# Side-chain choices in a minibinder for Immunity protein 42

A phenylalanine on a strand of Immunity protein 42, from Bacillales, offers an aromatic ring in a site rich in glutamates and loops. This protein is the target of a 66-residue helical minibinder. Every structure and binding effect described here is predicted by computation, not measured.

Target sequence: MILYFLEPEVSGGHGEYTIYGTEEIATEGISEKVKYLHYEFEGWLGDDLLESTPAFIISSKLGTELENSDFIDYKLEECLITKSDEFIEMYPDKEIPTFRRFIPLGTIEVEEENFKNWSGYHFCLSPKGELVVTQEALDFLNRFSIDNCFITPLTQE

Starting binder: SIYERFLAMLVDTLDKFKSGEISYEEAQARLQEIVEMSRAVPDHSLRRQLRLAYIIYLMRVERAAQ

Backbone model:
Amino acid sequence: MILYFLEPEVSGGHGEYTIYGTEEIATEGISEKVKYLHYEFEGWLGDDLLESTPAFIISSKLGTELENSDFIDYKLEECLITKSDEFIEMYPDKEIPTFRRFIPLGTIEVEEENFKNWSGYHFCLSPKGELVVTQEALDFLNRFSIDNCFITPLTQE
Amino acid sequence: SIYERFLAMLVDTLDKFKSGEISYEEAQARLQEIVEMSRAVPDHSLRRQLRLAYIIYLMRVERAAQ
């Protein structure tokens, strides 16, 4: 069984309106460290899947197709999208499409180029916030722009 | 630090492009080499920081090219 560790384009970080969970909540799942995401773009190469630890965002185009698919092991949540002052200054006319927060519901552990304790889901997070997907999920994502995503094959430990 | 070394390479690339010492195509190739080198960094959080720095400098090169 081969799974894929994805490192999507990093186009920004957490903006000032991001709401964080408490340290105790973090033991329930790494996604709970961020209760409400504000993603502030510093740049954008055009990918439909982006990250800012431990959060991920997907374009509304990708999100709509995901909702129309048979995949069920994720949540989509609204998030606030802004551009940094530098981004606006450099590219005053550049449009950013709408994005929604993407939360994988599966769990897995990653060690180097191996995995263990895979929940059996198509979209998984490790305790460190590593995004791991099945071949089926990767084939789906490849229908969109993920040109700036690092993809590392993982084998079962 | 590893971050400072990467940042120095990114800055050098931008400076050389703005001065005309290297072409746009050469600047893009150098930035791609720099981000590819980040894959060898074992710390996941540091890799993310390096990729953010990369995208900022790629955008700065594109802006300078107009």
């Amino acid at each position: 069984m081969i799974l894929y560790f994805l490192e999507p384009e990093v186009s920004g970080g957490h903006g000032e309106y991001t709401i964080y969970g408490t340290e105790e909540i973090a033991t329930e799942g790494i996604s709970e460290k961020v209760k409400y995401l504000h993603y502030e773009f510093e740049g954008w190469l055009g990918d439909d899947l982006l990250e800012s630890t431990p959060a991920f965002i997907i374009s509304s185009k990708l999100g709509t197709e995901l909702e129309n698919s048979d995949f069920i092991d994720y949540k989509l949540e609204e998030c606030l999208i802004t551009k940094s002052d530098e981004f606006i200054e450099m590219y005053p006319d550049k449009e950013i499409p709408t994005f929604r927060r993407f939360i994988p519901l599966g769990t897995i552990e990653v060690e180097e180029e191996n995995f263990k304790n895979w929940s059996g889901y198509h979209f998984c997070l490790s305790p460190k916030g590593e995004l791991v997907v099945t071949q089926e999920a990767l084939d789906f994502l490849n229908r969109f722009s993920i040109d700036n995503c690092f993809i590392t094959p993982l084998t079962q430990e | 630090s590893i971050y400072e070394r990467f940042l120095a390479m990114l800055v050098d690339t931008l400076d050389k492009f703005k001065s005309g010492e290297i072409s746009y195509e050469e600047a893009q190739a150098r930035l791609q080499e720099i981000v590819e080198m980040s894959r060898a960094v074992p710390d996941h959080s540091l890799r993310r920081q390096l990729r953010l720095a990369y995208i900022i400098y790629l955008m700065r090169v594109e802006r300078a090219a107009q």

The binder's third helix makes most of the contacts, while its second helix reaches that phenylalanine, the target's Phe150. Each variant is built from and compared with the current lead, initially the starting binder. All mutations are in the binder.

## Arg39→Ile and Arg51→Tyr

Together, Arg39→Ile and Arg51→Tyr leave predicted binding about the same. Arg39, on helix 2, rests on the target's Phe150, while Arg51, on helix 3, forms salt bridges with target Glu7 and Glu51. Neither replacement keeps a steady contact, but the binder docks differently, so the tie says little about the original arrangement. Neither mutation is kept.

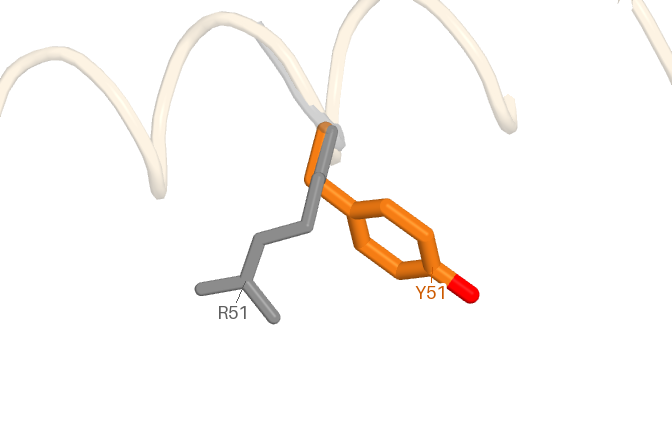
Arg51→Tyr, with the old binder overlaid on the new pose, the old side chain gray and the new orange; target residues, otherwise blue, are too distant to appear. Only one of the repeated predictions is pictured each time, with dashes for its possible hydrogen bonds; a bond that most other predictions lack is treated as absent in the text.

## His44→Lys

His44→Lys is neutral in silico. Lysine retains this helix 3 position's contact with the target's Glu130 and also reaches its Phe5, but the positive charge yields no salt bridge. His44 stays.

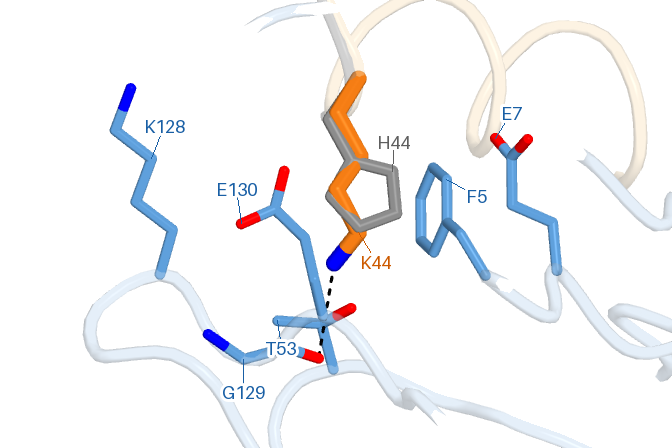
His44→Lys near target Phe5, Lys128 and Glu130.

## Arg51→Ile and Ile56→Tyr

The variant with Arg51→Ile and Ile56→Tyr is a far poorer predicted binder and is dropped. It has no reliable placement on the target. Isoleucine cannot reproduce Arg51's salt bridges or its hydrogen bond to the backbone of target Pro8, a plausible cause, although the bulkier tyrosine near target Glu42 may contribute.

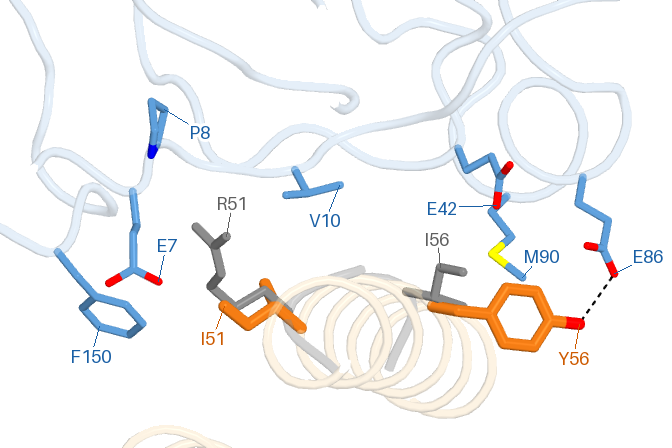
Arg51→Ile and Ile56→Tyr with target Glu7, Pro8, Glu42 and Phe150.

## Arg48→Ser and Ile56→Arg

Combining Arg48→Ser with Ile56→Arg gives a far better predicted binder, which becomes the current lead. On helix 3, Arg48 lies against target Val10 and Thr53; serine gives up that packing but still hydrogen-bonds to Thr53. Arg56 turns a packing contact with target Glu42 into a salt bridge. Either reduced crowding or charge pairing could explain the gain.

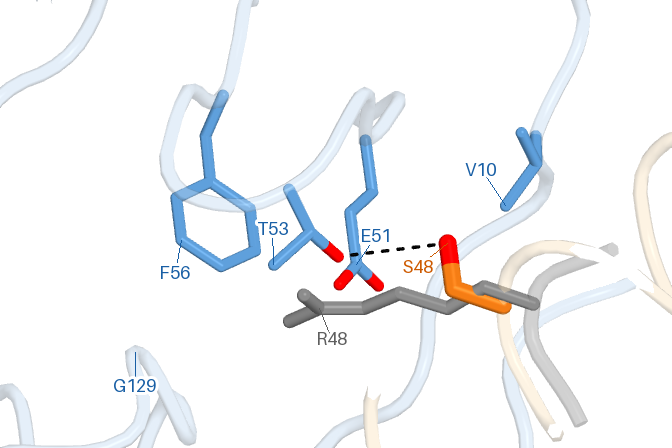
Arg48→Ser beside target Val10, Glu51 and Thr53.

## Arg51→Val

Arg51→Val is computed to be strongly unfavorable, so arginine stays. Again the model cannot place the binder with confidence, and here one mutation is responsible. Arginine's long stem lies along target Val10 and Phe150 while its charged tip engages target Glu7 and Glu51. Short, neutral valine presumably has neither the reach nor the charge this docking needs.

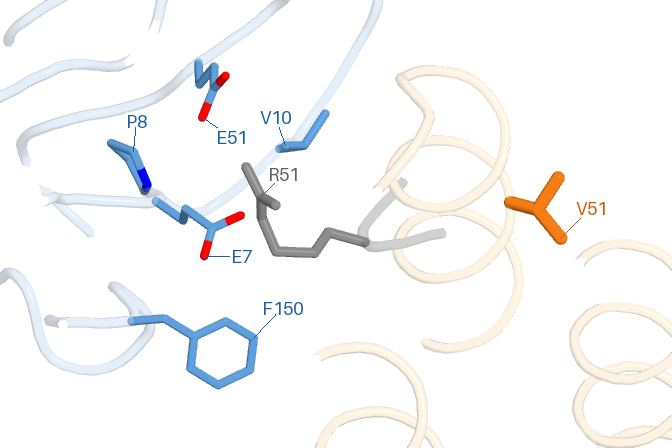
Arg51→Val overlaid on the earlier design's pose, with target Glu7, Val10, Glu51 and Phe150.

## Arg56→Ile

Reverting with Arg56→Ile makes little computed difference, and the current lead keeps Arg56. Simple packing on target Glu42 seems to serve as well as the salt bridge. Because this variant differs from the start only by Ser48, it attributes the earlier large gain to Arg48→Ser.

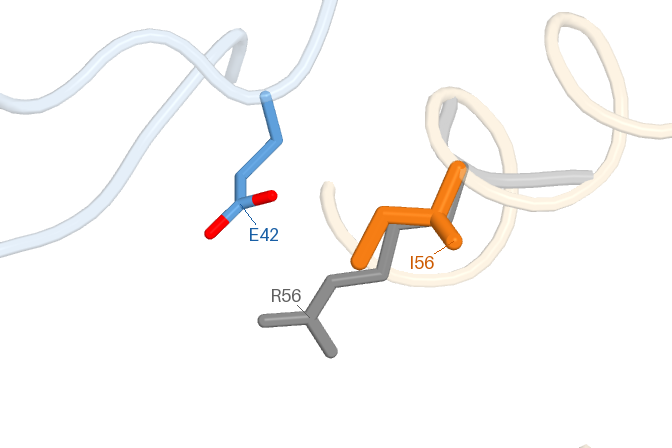
Arg56→Ile next to target Glu42.

## Ile55→Asn

The Ile55→Asn variant outperforms the current lead in silico and replaces it. Isoleucine, on helix 3, only presses against target Glu9, Gly43 and Leu45. Asparagine still touches Gly43 and Leu45, and hydrogen-bonds to the target's Glu9, Ser11 and the backbone of its Val10 and Trp44. An amide both donates and accepts hydrogen bonds, which probably suits the polar groups lining these loops.

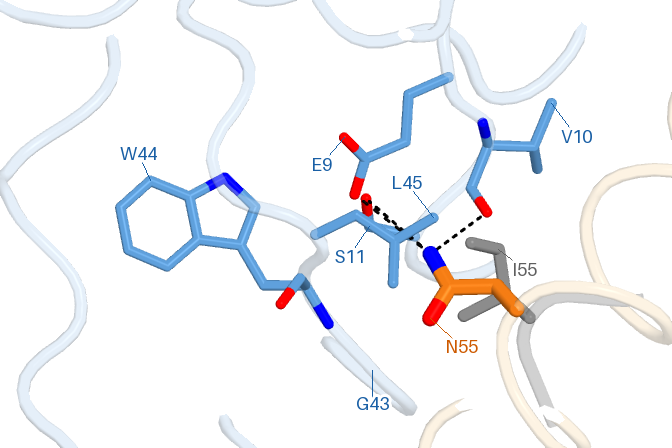
Ile55→Asn among target Glu9, Val10, Ser11, Gly43, Trp44 and Leu45.

## Ser48→Glu

Ser48→Glu yields a poorer predicted binder and is set aside. The hydrogen bond to target Thr53 disappears, and the binder shifts so that Glu48 meets target Leu45. A longer, negative side chain may be unwelcome near the target's Glu51.

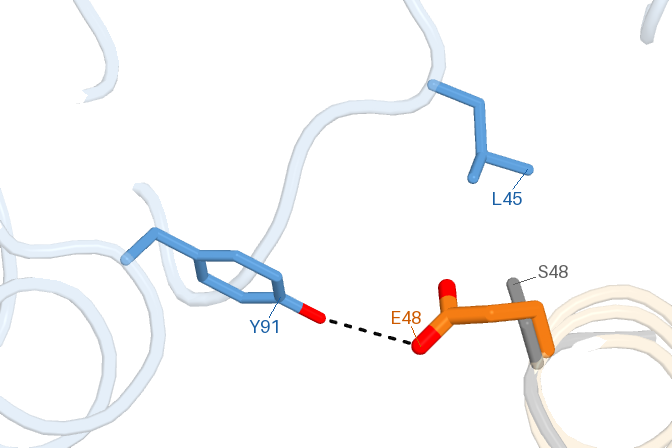
Ser48→Glu, with the old binder overlaid on the new pose, near target Leu45 and Tyr91.

## Ser38→Ile and Asn55→Thr

With Ser38→Ile and Asn55→Thr, predicted binding holds level, and the current lead stands. Position 38, on helix 2, loses a glancing contact with target Phe150. Thr55 keeps only the hydrogen bond to the target's Val10 backbone but still fits against the loops. New bonds from binder Arg51 to the backbone of target Glu7 and Asn148 may compensate.

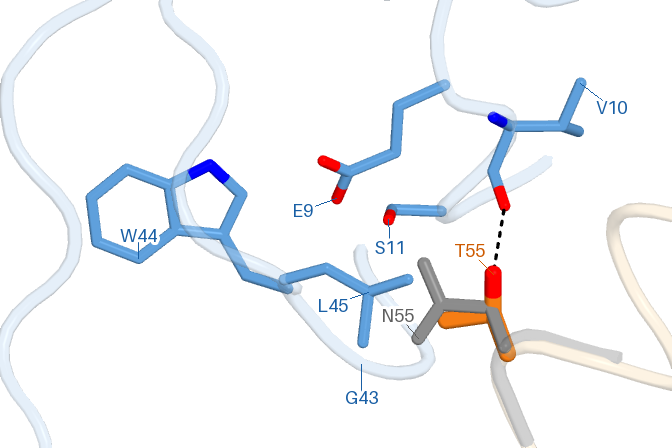
Asn55→Thr with target Val10, Ser11, Gly43 and Leu45.

## Arg63→Tyr

Arg63→Tyr is computed to be neutral and is not adopted. Near the end of helix 3, either residue leans on target Met90 and makes a backbone hydrogen bond with target Tyr91. The ring's added packing against Tyr91 brings no evident benefit.

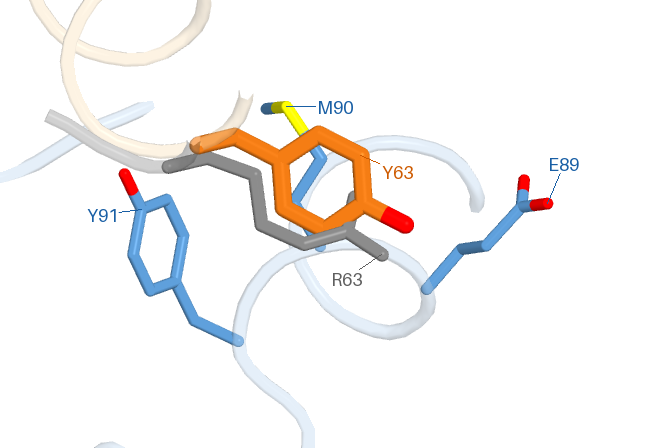
Arg63→Tyr beside target Glu89, Met90 and Tyr91.

## Leu52→Asp and Tyr54→His

The variant carrying Leu52→Asp and Tyr54→His badly underperforms in silico and is discarded. On helix 3, Leu52 covers target Val10, Ser11, Gly12 and Glu42. Aspartate hydrogen-bonds to the Gly12 backbone but puts negative charge beside Glu42. His54 loses tyrosine's contact with target Leu45, and binder Arg51 loses its salt bridges. Repulsion and lost packing could both contribute.

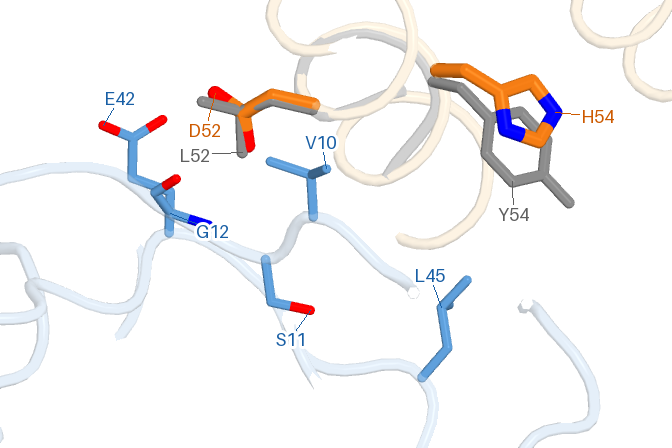
Leu52→Asp and Tyr54→His with target Val10, Gly12, Glu42 and Leu45.

## Ser48→Ala

Predicted binding scarcely moves with Ser48→Ala, and serine remains. Alanine only grazes the target and cannot hydrogen-bond to its Thr53. Serine's advantage over arginine therefore probably comes from its small size.

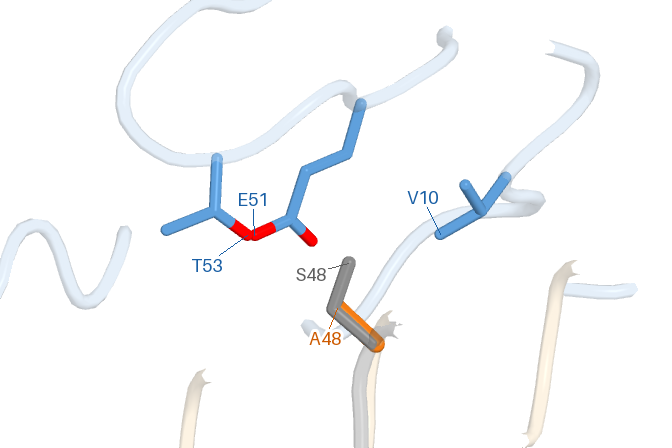
Ser48→Ala near target Val10, Glu51 and Thr53.

## Arg56→Ile and Arg63→Lys

Arg56→Ile and Arg63→Lys are jointly computed to be favorable, and both enter the current lead. Ile56 touches target Glu42 without the salt bridge. Lys63 hydrogen-bonds to the backbone of target Met90 and lies against target Tyr91, while binder Met59 trades the target's Phe87 for its Trp44. The earlier neutrality of Arg56→Ile hints that lysine matters, but that comparison lacked Asn55, so the gain belongs to the pair.

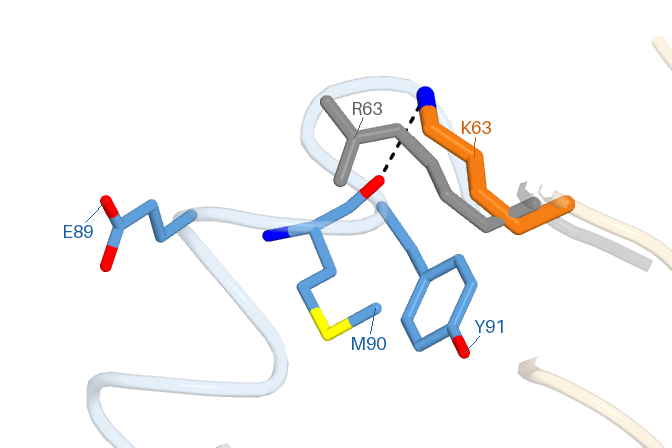
Arg63→Lys beside target Glu89, Met90 and Tyr91.

## Val35→Leu and Arg39→Glu

Pairing Val35→Leu with Arg39→Glu makes a poorer predicted binder, so neither is retained. Both helix 2 positions still touch target Phe150, but Glu39 lacks arginine's hydrogen bonds to the target's Thr152 and Ile151 backbone. Losing that donor is a reasonable explanation, though the larger leucine cannot be excluded.

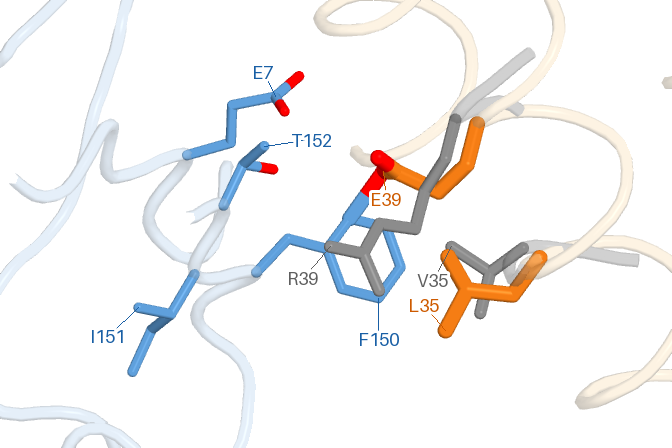
Val35→Leu and Arg39→Glu with target Glu7, Phe150, Ile151 and Thr152.

## His44→Arg and Asn55→Thr

His44→Arg plus Asn55→Thr roughly ties with the current lead in silico and is not carried forward. Arg44 gains a salt bridge with target Glu51 and a hydrogen bond to the target's Lys128 backbone. Thr55 again sheds much of asparagine's hydrogen bonding. The effects may cancel, or each may be small.

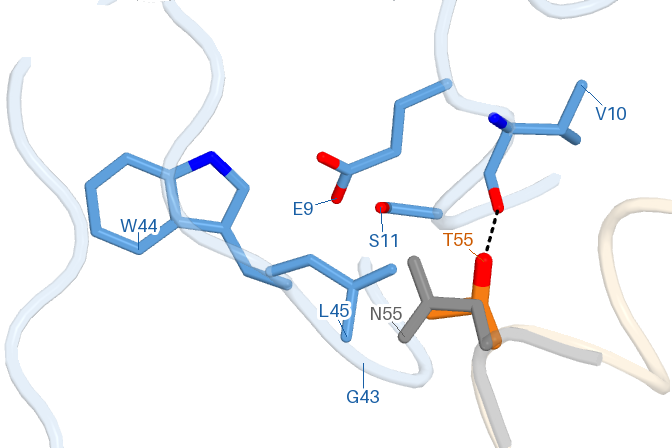
Asn55→Thr among target Glu9, Val10, Ser11 and Trp44.

## Val35→Ala and Lys63→Arg

Val35→Ala with Lys63→Arg is computed to be highly unfavorable, leaving the current lead in place. Alanine hardly reaches target Phe150, and Arg63 rests on target Met90 without lysine's backbone hydrogen bond. Binder Asn55 also loses its bonds to target Ser11 and Trp44. The interface may loosen at both ends, but the mutations' shares cannot be separated.

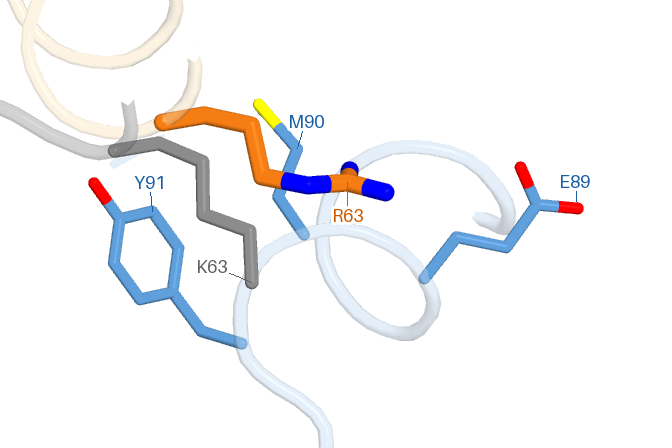
Lys63→Arg near target Glu89, Met90 and Tyr91.

## Glu36→Ala and Asn55→Ile

Glu36→Ala and Asn55→Ile produce a much poorer predicted binder, and both are rejected. Glu36, on helix 2, has only a faint contact with target Phe150 to lose, whereas Ile55 forfeits all of asparagine's hydrogen bonds. Given the earlier result for Ile55→Asn alone, position 55 is the likelier cause.

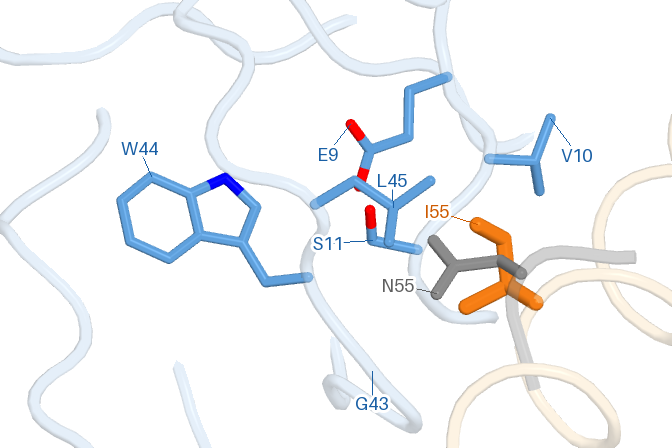
Asn55→Ile with target Glu9, Ser11, Gly43 and Leu45.

## Ser38→Phe and Leu52→Phe

The variant bearing Ser38→Phe and Leu52→Phe underperforms by a wide margin in silico and is not kept. Phe38 merely brushes target Phe150, as serine does, and Phe52 meets the same residues as leucine, so the direct contacts do not explain the drop. Added bulk may disturb the fit, since binder Arg39 loses its hydrogen bonds and binder Tyr54 leaves target Leu45.

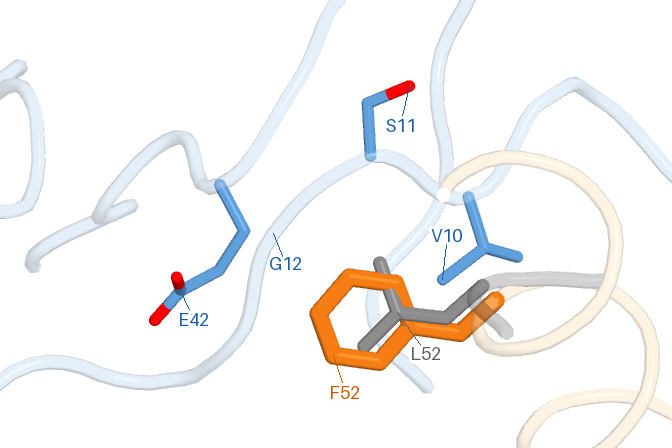
Leu52→Phe against target Val10, Ser11, Gly12 and Glu42.

## The final design

The best design carries Arg48→Ser, Ile55→Asn and Arg63→Lys, with position 56 back at isoleucine. It is a far better predicted binder than the start, and its interface is modelled with confidence.

Final binder: SIYERFLAMLVDTLDKFKSGEISYEEAQARLQEIVEMSRAVPDHSLRSQLRLAYNIYLMRVEKAAQ

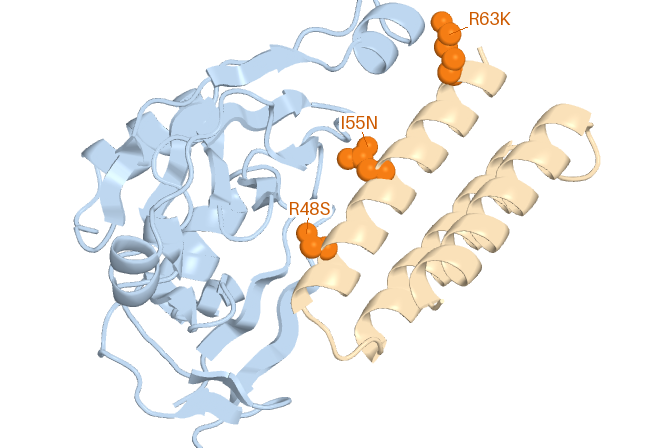
The final complex, with the target pale blue, the binder pale orange and side chains that differ from the start as orange spheres.

## What this target wants from a binder

The predictions favor a helix anchored by arginine at binder position 51, paired with the target's Glu7 and Glu51. They prefer a small residue, serine or alanine, at 48, and a compact polar one at 55 to hydrogen-bond with the target's loops. Asparagine fills that role, and threonine is tolerated in the combinations tried.

Around this center, the favored binder has Leu52 over target Val10, Met59 and Lys63 by target Tyr91, and Val35 and Arg39 on target Phe150, although the support comes from contacts and paired mutations. Binder position 44 accepts histidine or lysine, and 56 accepts isoleucine or arginine, so an extra salt bridge is no guarantee of gain.

The predictions disfavor short aliphatic residues at binder position 51, arginine or glutamate at 48, and isoleucine at 55. Paired mutations also caution against alanine at 35, bulky rings at 38 and 52, and acidic residues at 39 or 52, which face an already acidic surface.